Student: How does a binder grip a site where greasy side chains lie beside a crowd of glutamates? The target is an EthD domain-containing protein from Agaricales.

Target: MSSQTTDKLPGLRTDRVRMLVLMTKNPSVSREEFERHWFEKHSQLILSQGIVKKNLLKYEQLHVNENARILLQQLNVPLIDCDGAVIFETESYEKFFETFNDPEFKAIIEPDEEHFLDPSKTRVIPLDFLAFIDK

Starting binder: KSVADVSPAEKRRDQRLFDAFMRYFRRGKRTGSRADFEEARRLAAEMKKIYPKSLRSVRWIAIMDALIAAA

Predicted complex (target, then binder):
Amino acid sequence: MSSQTTDKLPGLRTDRVRMLVLMTKNPSVSREEFERHWFEKHSQLILSQGIVKKNLLKYEQLHVNENARILLQQLNVPLIDCDGAVIFETESYEKFFETFNDPEFKAIIEPDEEHFLDPSKTRVIPLDFLAFIDK
Amino acid sequence: KSVADVSPAEKRRDQRLFDAFMRYFRRGKRTGSRADFEEARRLAAEMKKIYPKSLRSVRWIAIMDALIAAA
Repeated sequence: MSSQTTDKLPGLRTDRVRMLVLMTKNPSVSREEFERHWFEKHSQLILSQGIVKKNLLKYEQLHVNENARILLQQLNVPLIDCDGAVIFETESYEKFFETFNDPEFKAIIEPDEEHFLDPSKTRVIPLDFLAFIDK
Repeated sequence: KSVADVSPAEKRRDQRLFDAFMRYFRRGKRTGSRADFEEARRLAAEMKKIYPKSLRSVRWIAIMDALIAAA
């Protein structure tokens, strides 16, 4: 599966891809509701999806450490402006496309995302990866 | 426009766009063609017009941009 126009670093996984999604809170909900809804409800909706069980190898919620953010701001450290992040992992980009196009996923997950997320500010980083340390 | 307000006709058009998106993506992956990834990106942007609040197209456009830059 090589492209003659693309070189990848030796050792990067070729059997897995990741997508990092940087999320922004819907301004209509409080920060407390954003955190609670995402952790408690949205996570269970995601995990209940048959296509997710079939295709996702990793679903990790990365919650912002607010105390650390405040301390870094006081030190004038430049920070990414987001309210949280998710790591998804699958075997291929096709698996991402199929998962997010699934009719039940669209019917259940997308309306829930409209409740607590602001999609106009979402950023996405598609990633190759390799774990040099994995304790 | 909420996902709930997408009409049945729009859903069918979105599915035709998705099927085309997958064809261009797979061809671009097989041949290394930048032009095929650019067409897949354009199709994802068309799907975004049908589902403007959906994060689906944001994710797909980001992936296509990475592949276009690498091609």

Tutor: It must cover the hydrophobic surface while accommodating the charges. Binder helices 1 and 3 meet target Y93, F97 and F100, while polar side chains engage target E94, E98, E110, E113 and E114. All structures and binding effects here come from computation, not measurement.

Student: Binder F18 touches target F97 and N101, and F25 touches Y93, E94 and F97. True or false: F18→Y/F25→I should bind about as well as its parent, the starting design?

Tutor: False; predicted binding is worse. Y18 keeps both contacts, but I25 reaches only target F97, suggesting that isoleucine covers too little.

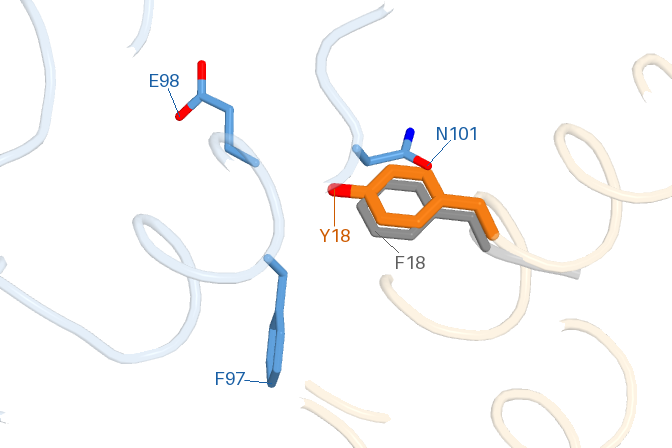
F18→Y beside target F97, E98 and N101, with the old side chain gray, the new orange and target residues blue. Here and below, any dashes link polar atoms that lie close in one sampled model; the discussion ignores those that don't recur across predictions.

Student: Binder A62 meets target V124, and I63 meets Y93, F97 and P126. Is F25→E/A62→I/I63→Y a weaker or stronger partner?

Tutor: Far weaker, by prediction, with no reliable binding arrangement. Charge beside target F97 or crowding along helix 3 could be responsible.

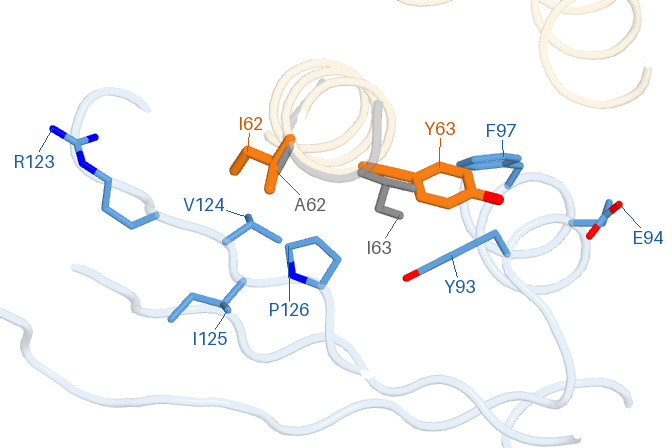
I63→Y and A62→I, laid onto the parent's pose, near target Y93, F97, V124 and P126.

Student: Binder S2 hydrogen-bonds to target E114. Does S2→Y/A62→F leave affinity intact?

Tutor: No, predicted affinity drops sharply, and the binder's placement becomes uncertain. Perhaps a ring cannot fit beside target V124, though either change could matter.

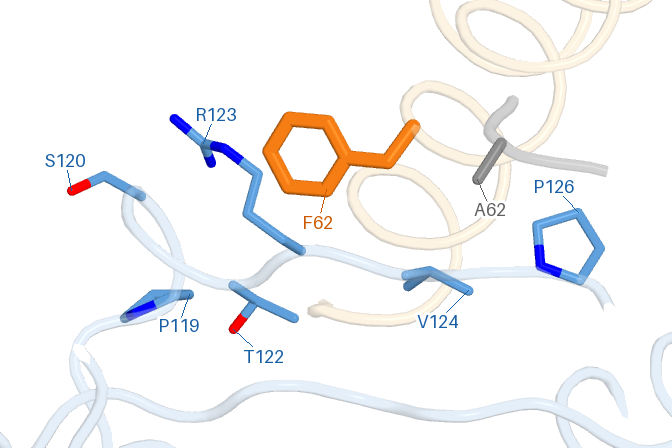
A62→F near target T122, V124 and P126.

Student: Binder S54 hydrogen-bonds to target E110, V58 touches T122, and R56 lies against F100, bonding to N101 near positively charged K106. Should S2→H/S54→N/R56→Y/V58→N keep, gain or lose binding?

Tutor: It is expected to lose a great deal. No convincing complex forms, possibly because several hydrogen bonds are disturbed together.

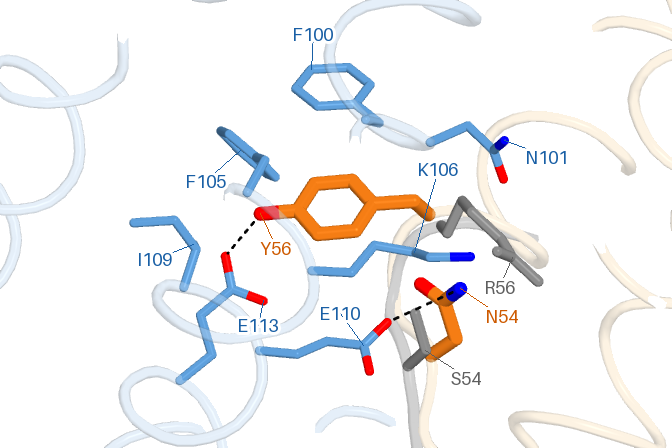
R56→Y and S54→N near target F100, N101 and E110.

Student: Binder G32 grazes target T5, and A71 has no lasting contact. Tighter or looser after G32→L/S54→K/R56→E/A71→E?

Tutor: Much looser, as modelled. L32 meets target T5 and K54 meets E110, but E56 disengages and the binder's N-terminus releases E114. Any relief from repulsion by target K106 seems outweighed.

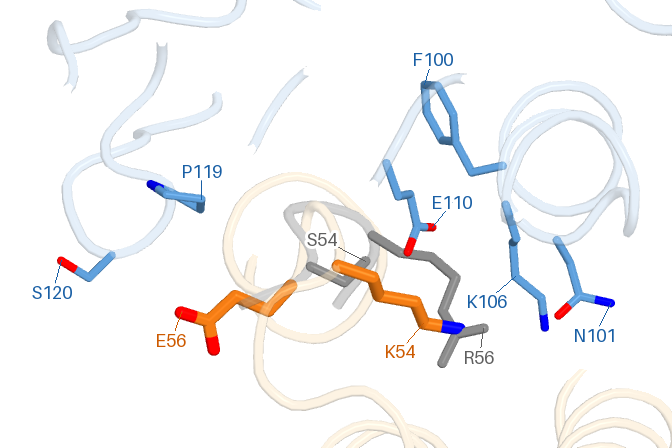
R56→E and S54→K near target F100, K106 and E110.

Student: Binder K53 rests against target E114. True or false: K53→E/R56→K/A62→F should match the parent?

Tutor: False; computed binding is far worse, without a dependable pose. E53 may repel target E114, and lysine may not reproduce arginine's hydrogen bonding, but F62 is also suspect.

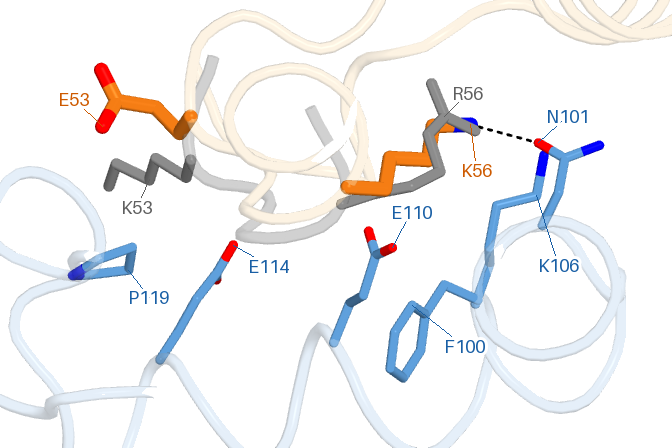
R56→K and K53→E near target N101, E110 and E114.

Student: Binder Q15 hydrogen-bonds to target N101, while R59 touches M19, F100 and V124 and pairs with E113. Is Q15→R/F25→V/R59→L/A71→S weaker or stronger?

Tutor: Far weaker, the prediction says. L59 keeps the packing without the salt bridge, R15 disengages, and V25 misses target Y93. These losses may add up.

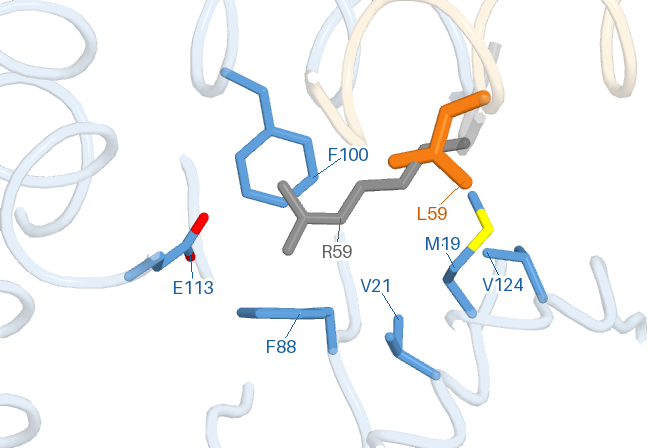
R59→L among target M19, F100, E113 and V124.

Student: Binder M64 touches target F97. Does G32→S/M64→Y preserve affinity?

Tutor: No, modelled affinity drops. S32 still grazes target T5 and Y64 still meets F97, so the contacts leave this unexplained.

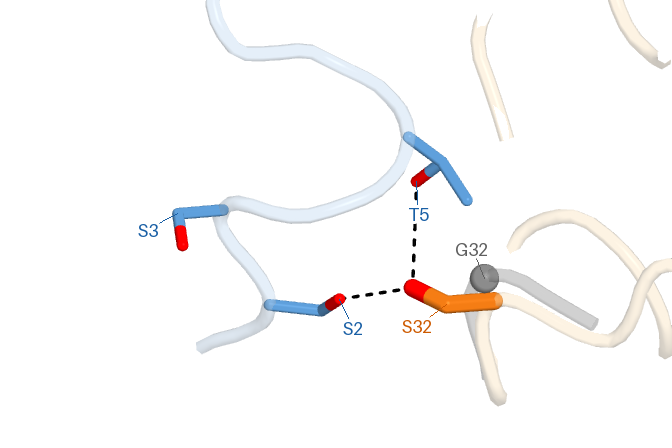
G32→S near target S2, S3 and T5.

Student: Binder F21 also touches target F97, whereas A70 has no steady partner. Would F21→V/F25→H/I63→M/A70→D keep, gain or lose binding?

Tutor: A large loss is predicted, with no trustworthy placement. Altering three side chains around target F97 may dismantle its hydrophobic enclosure.

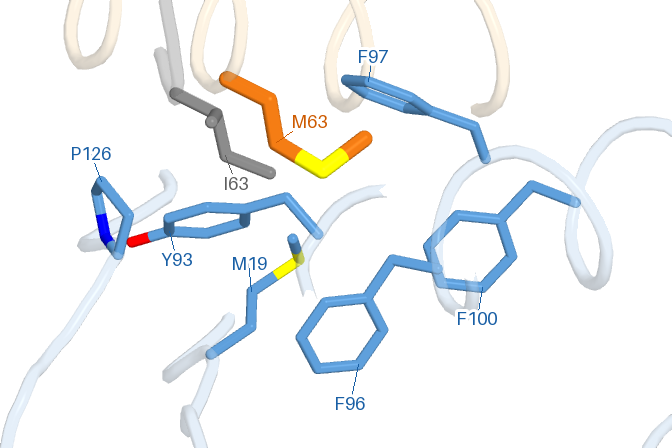
I63→M near target Y93, F97 and P126.

Student: Binder V3 touches target E110 and E114, its backbone bonding to the latter. Tighter or looser after V3→S/R59→M?

Tutor: Tighter, by prediction, so this becomes the parent. S3 keeps the backbone bond and adds hydrogen bonds to both glutamates, while M59 lies against target F100 and V124 without the E113 salt bridge. A hydroxyl plausibly suits the acidic edge and methionine the greasy surface, but their contributions cannot be separated.

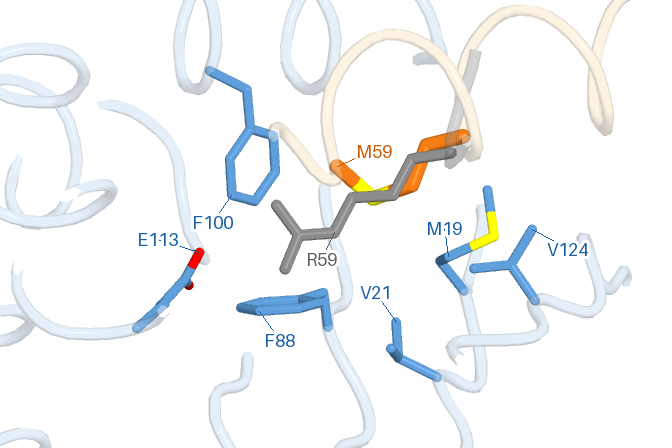
R59→M among target M19, F100, E113 and V124.

Student: Binder D14 pairs with target K106, and F25 still spans Y93, E94 and F97. True or false: D14→E/F25→Q should equal the new parent?

Tutor: False; it is predicted to bind worse. E14 keeps the salt bridge, but Q25 touches only target F97, again suggesting that the ring's breadth matters.

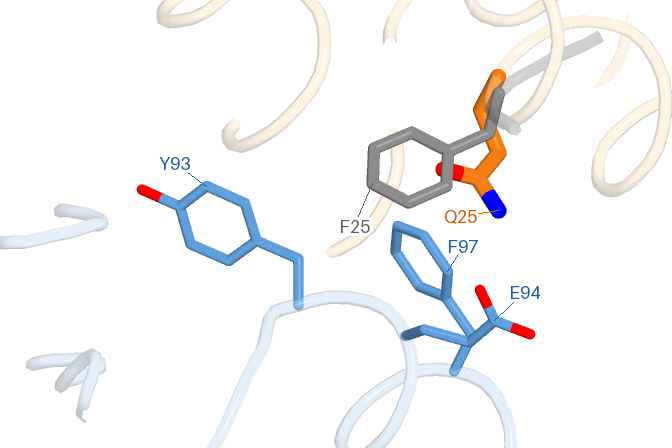
F25→Q beside target Y93, E94 and F97.

Student: Binder V58 now touches target V124, A62 skims V124 and P126, and R56 still meets F100 and N101. Is R56→F/V58→D/A62→E weaker or stronger?

Tutor: Weaker, as computed. F56 meets target F100, F105 and E110 but loses the N101 hydrogen bond, and D58 disengages. Carboxylates probably suit the surface around target V124 poorly.

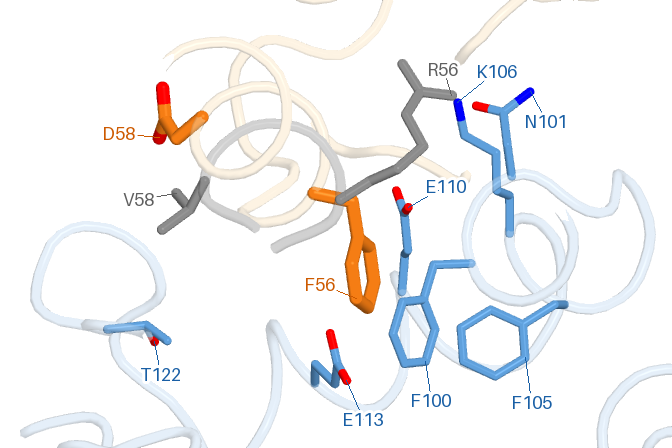
R56→F and V58→D near target F100, F105, E110 and T122.

Student: Binder K29 pairs with target E94, and M59 touches F100 and V124. Does affinity survive K29→E/V58→I/M59→I intact?

Tutor: No, predicted affinity falls. I59 adds target M19 and F96, I58 shifts to P119, and E29 disengages as binder R26 takes up E94. Branched isoleucine may fit less comfortably, though the contacts don't settle the cause.

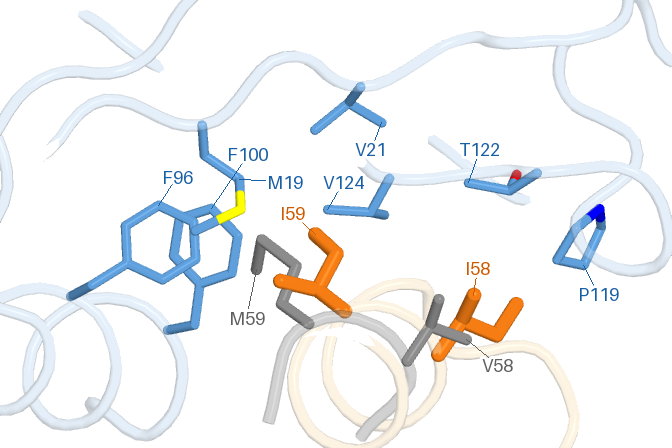
M59→I and V58→I near target M19, F96, P119 and V124.

Student: Binder Y51 touches target K106, and L55 touches target V21 and T122. Should D14→K/F25→E/Y51→P/L55→V keep, gain or lose binding?

Tutor: It is expected to lose heavily, and no credible complex emerges. Like charges may clash, with K14 facing target K106 and E25 facing E94.

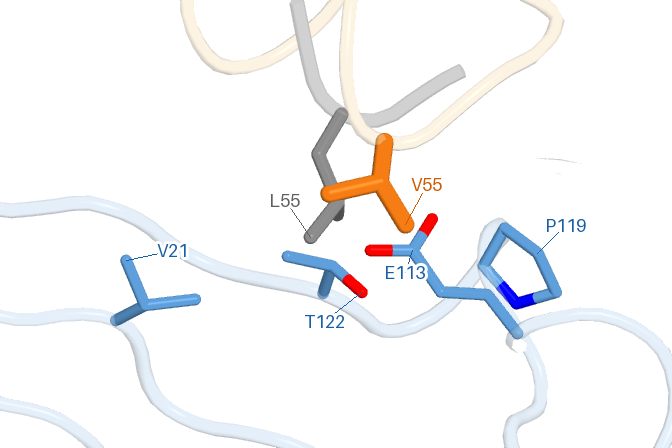
L55→V near target V21, P119 and T122.

Student: Binder I63 now contacts target M19, Y93, F97 and P126, while Q15 and K29 still hold N101 and E94. Tighter or looser after Q15→R/K29→E/L55→I/I63→A?

Tutor: Tighter, as modelled, making this the parent. Yet R15 and E29 lack steady partners, I55 keeps only target T122, and A63 keeps Y93 and F97. New salt bridges, from binder R26 to target E94 and R56 to E110, hint that the binder settles differently. No single change can take the credit.

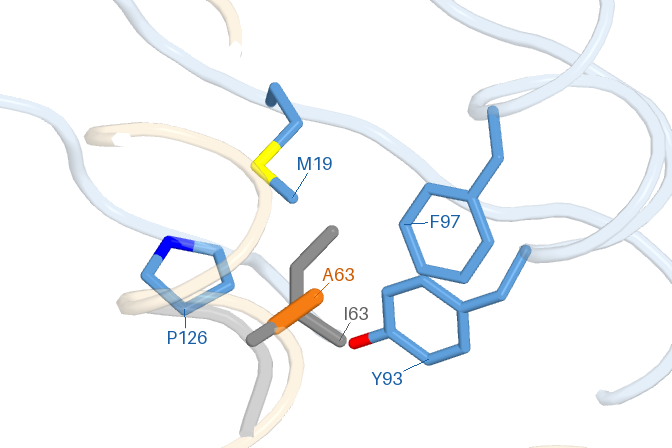
I63→A near target M19, Y93, F97 and P126.

Student: Binder R15 is unengaged, W60 touches target F96, F97 and F100, and M64 touches F97. True or false: R15→Q/W60→M/M64→L should bind like its parent?

Tutor: False; predicted binding improves, and all three changes carry forward. M60 and L64 meet target F97, Q15 brushes K106, R56 bonds to N101, and M59 reaches F88. Removing tryptophan's bulk may let its neighbours fit better.

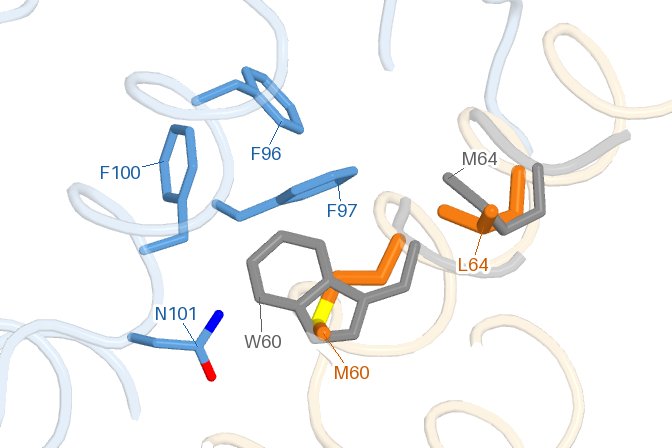
W60→M and M64→L near target F96, F97 and F100.

Student: Binder S3 bonds to target E114, G32 is unengaged, and R56 meets F100, N101, K106 and E110. Is S3→Y/G32→F/R56→W weaker or stronger?

Tutor: Far weaker, by prediction. W56 reaches target F88, F105 and I109 and bonds to E113, while Y3 meets K106, A107 and P111. That packing apparently cannot replace the polar bonds of arginine and serine.

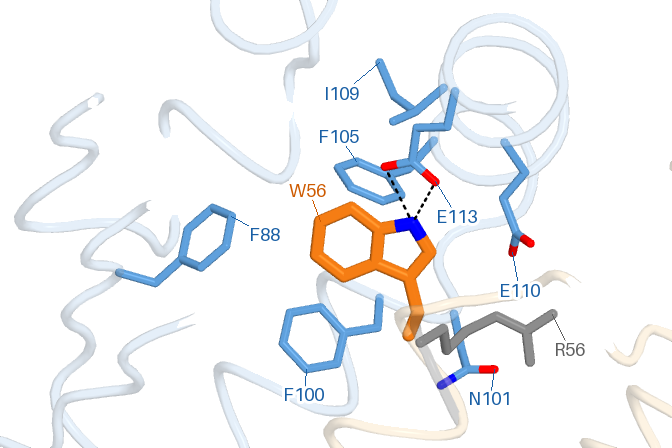
R56→W among target F88, F100, F105, I109 and E113.

Student: Which design comes out best?

Tutor: The one carrying V3→S/K29→E/L55→I/R59→M/W60→M/I63→A/M64→L, predicted to bind far better than the start.

Final binder: KSSADVSPAEKRRDQRLFDAFMRYFRRGERTGSRADFEEARRLAAEMKKIYPKSIRSVMMIAALDALIAAA

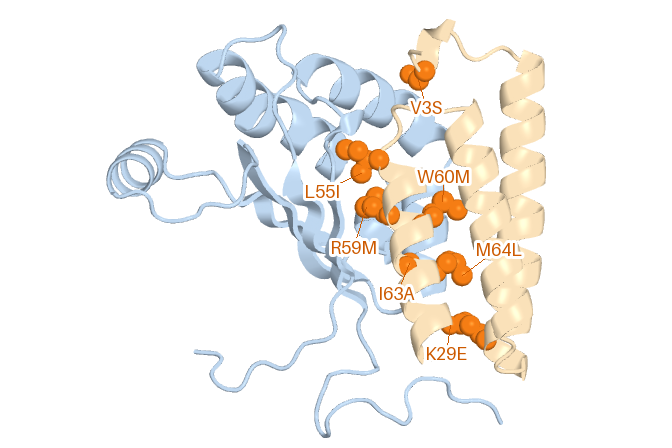
The final complex, with the target pale blue, the binder pale orange and side chains that differ from the start as orange spheres.

Student: What does this target want from a binder?

Tutor: The predictions favor enclosing target F97 with binder F18, F21, M22 and F25 on helix 1 and nonaromatic M60, A63 and L64 on helix 3. They favor flexible methionine at 59 against target F88 and F100, and compact V58 and A62 beside target V124. Around that core, binder S2 and S3 hydrogen-bond to target E114, S54 bonds to E110, D14 pairs with K106, R26 pairs with E94 and E98, and R56 links N101 and E110.

They argue against replacing binder F25 or R56, enlarging A62, or putting acids against the hydrophobic patch. Every variant combines changes, so these remain inferred preferences.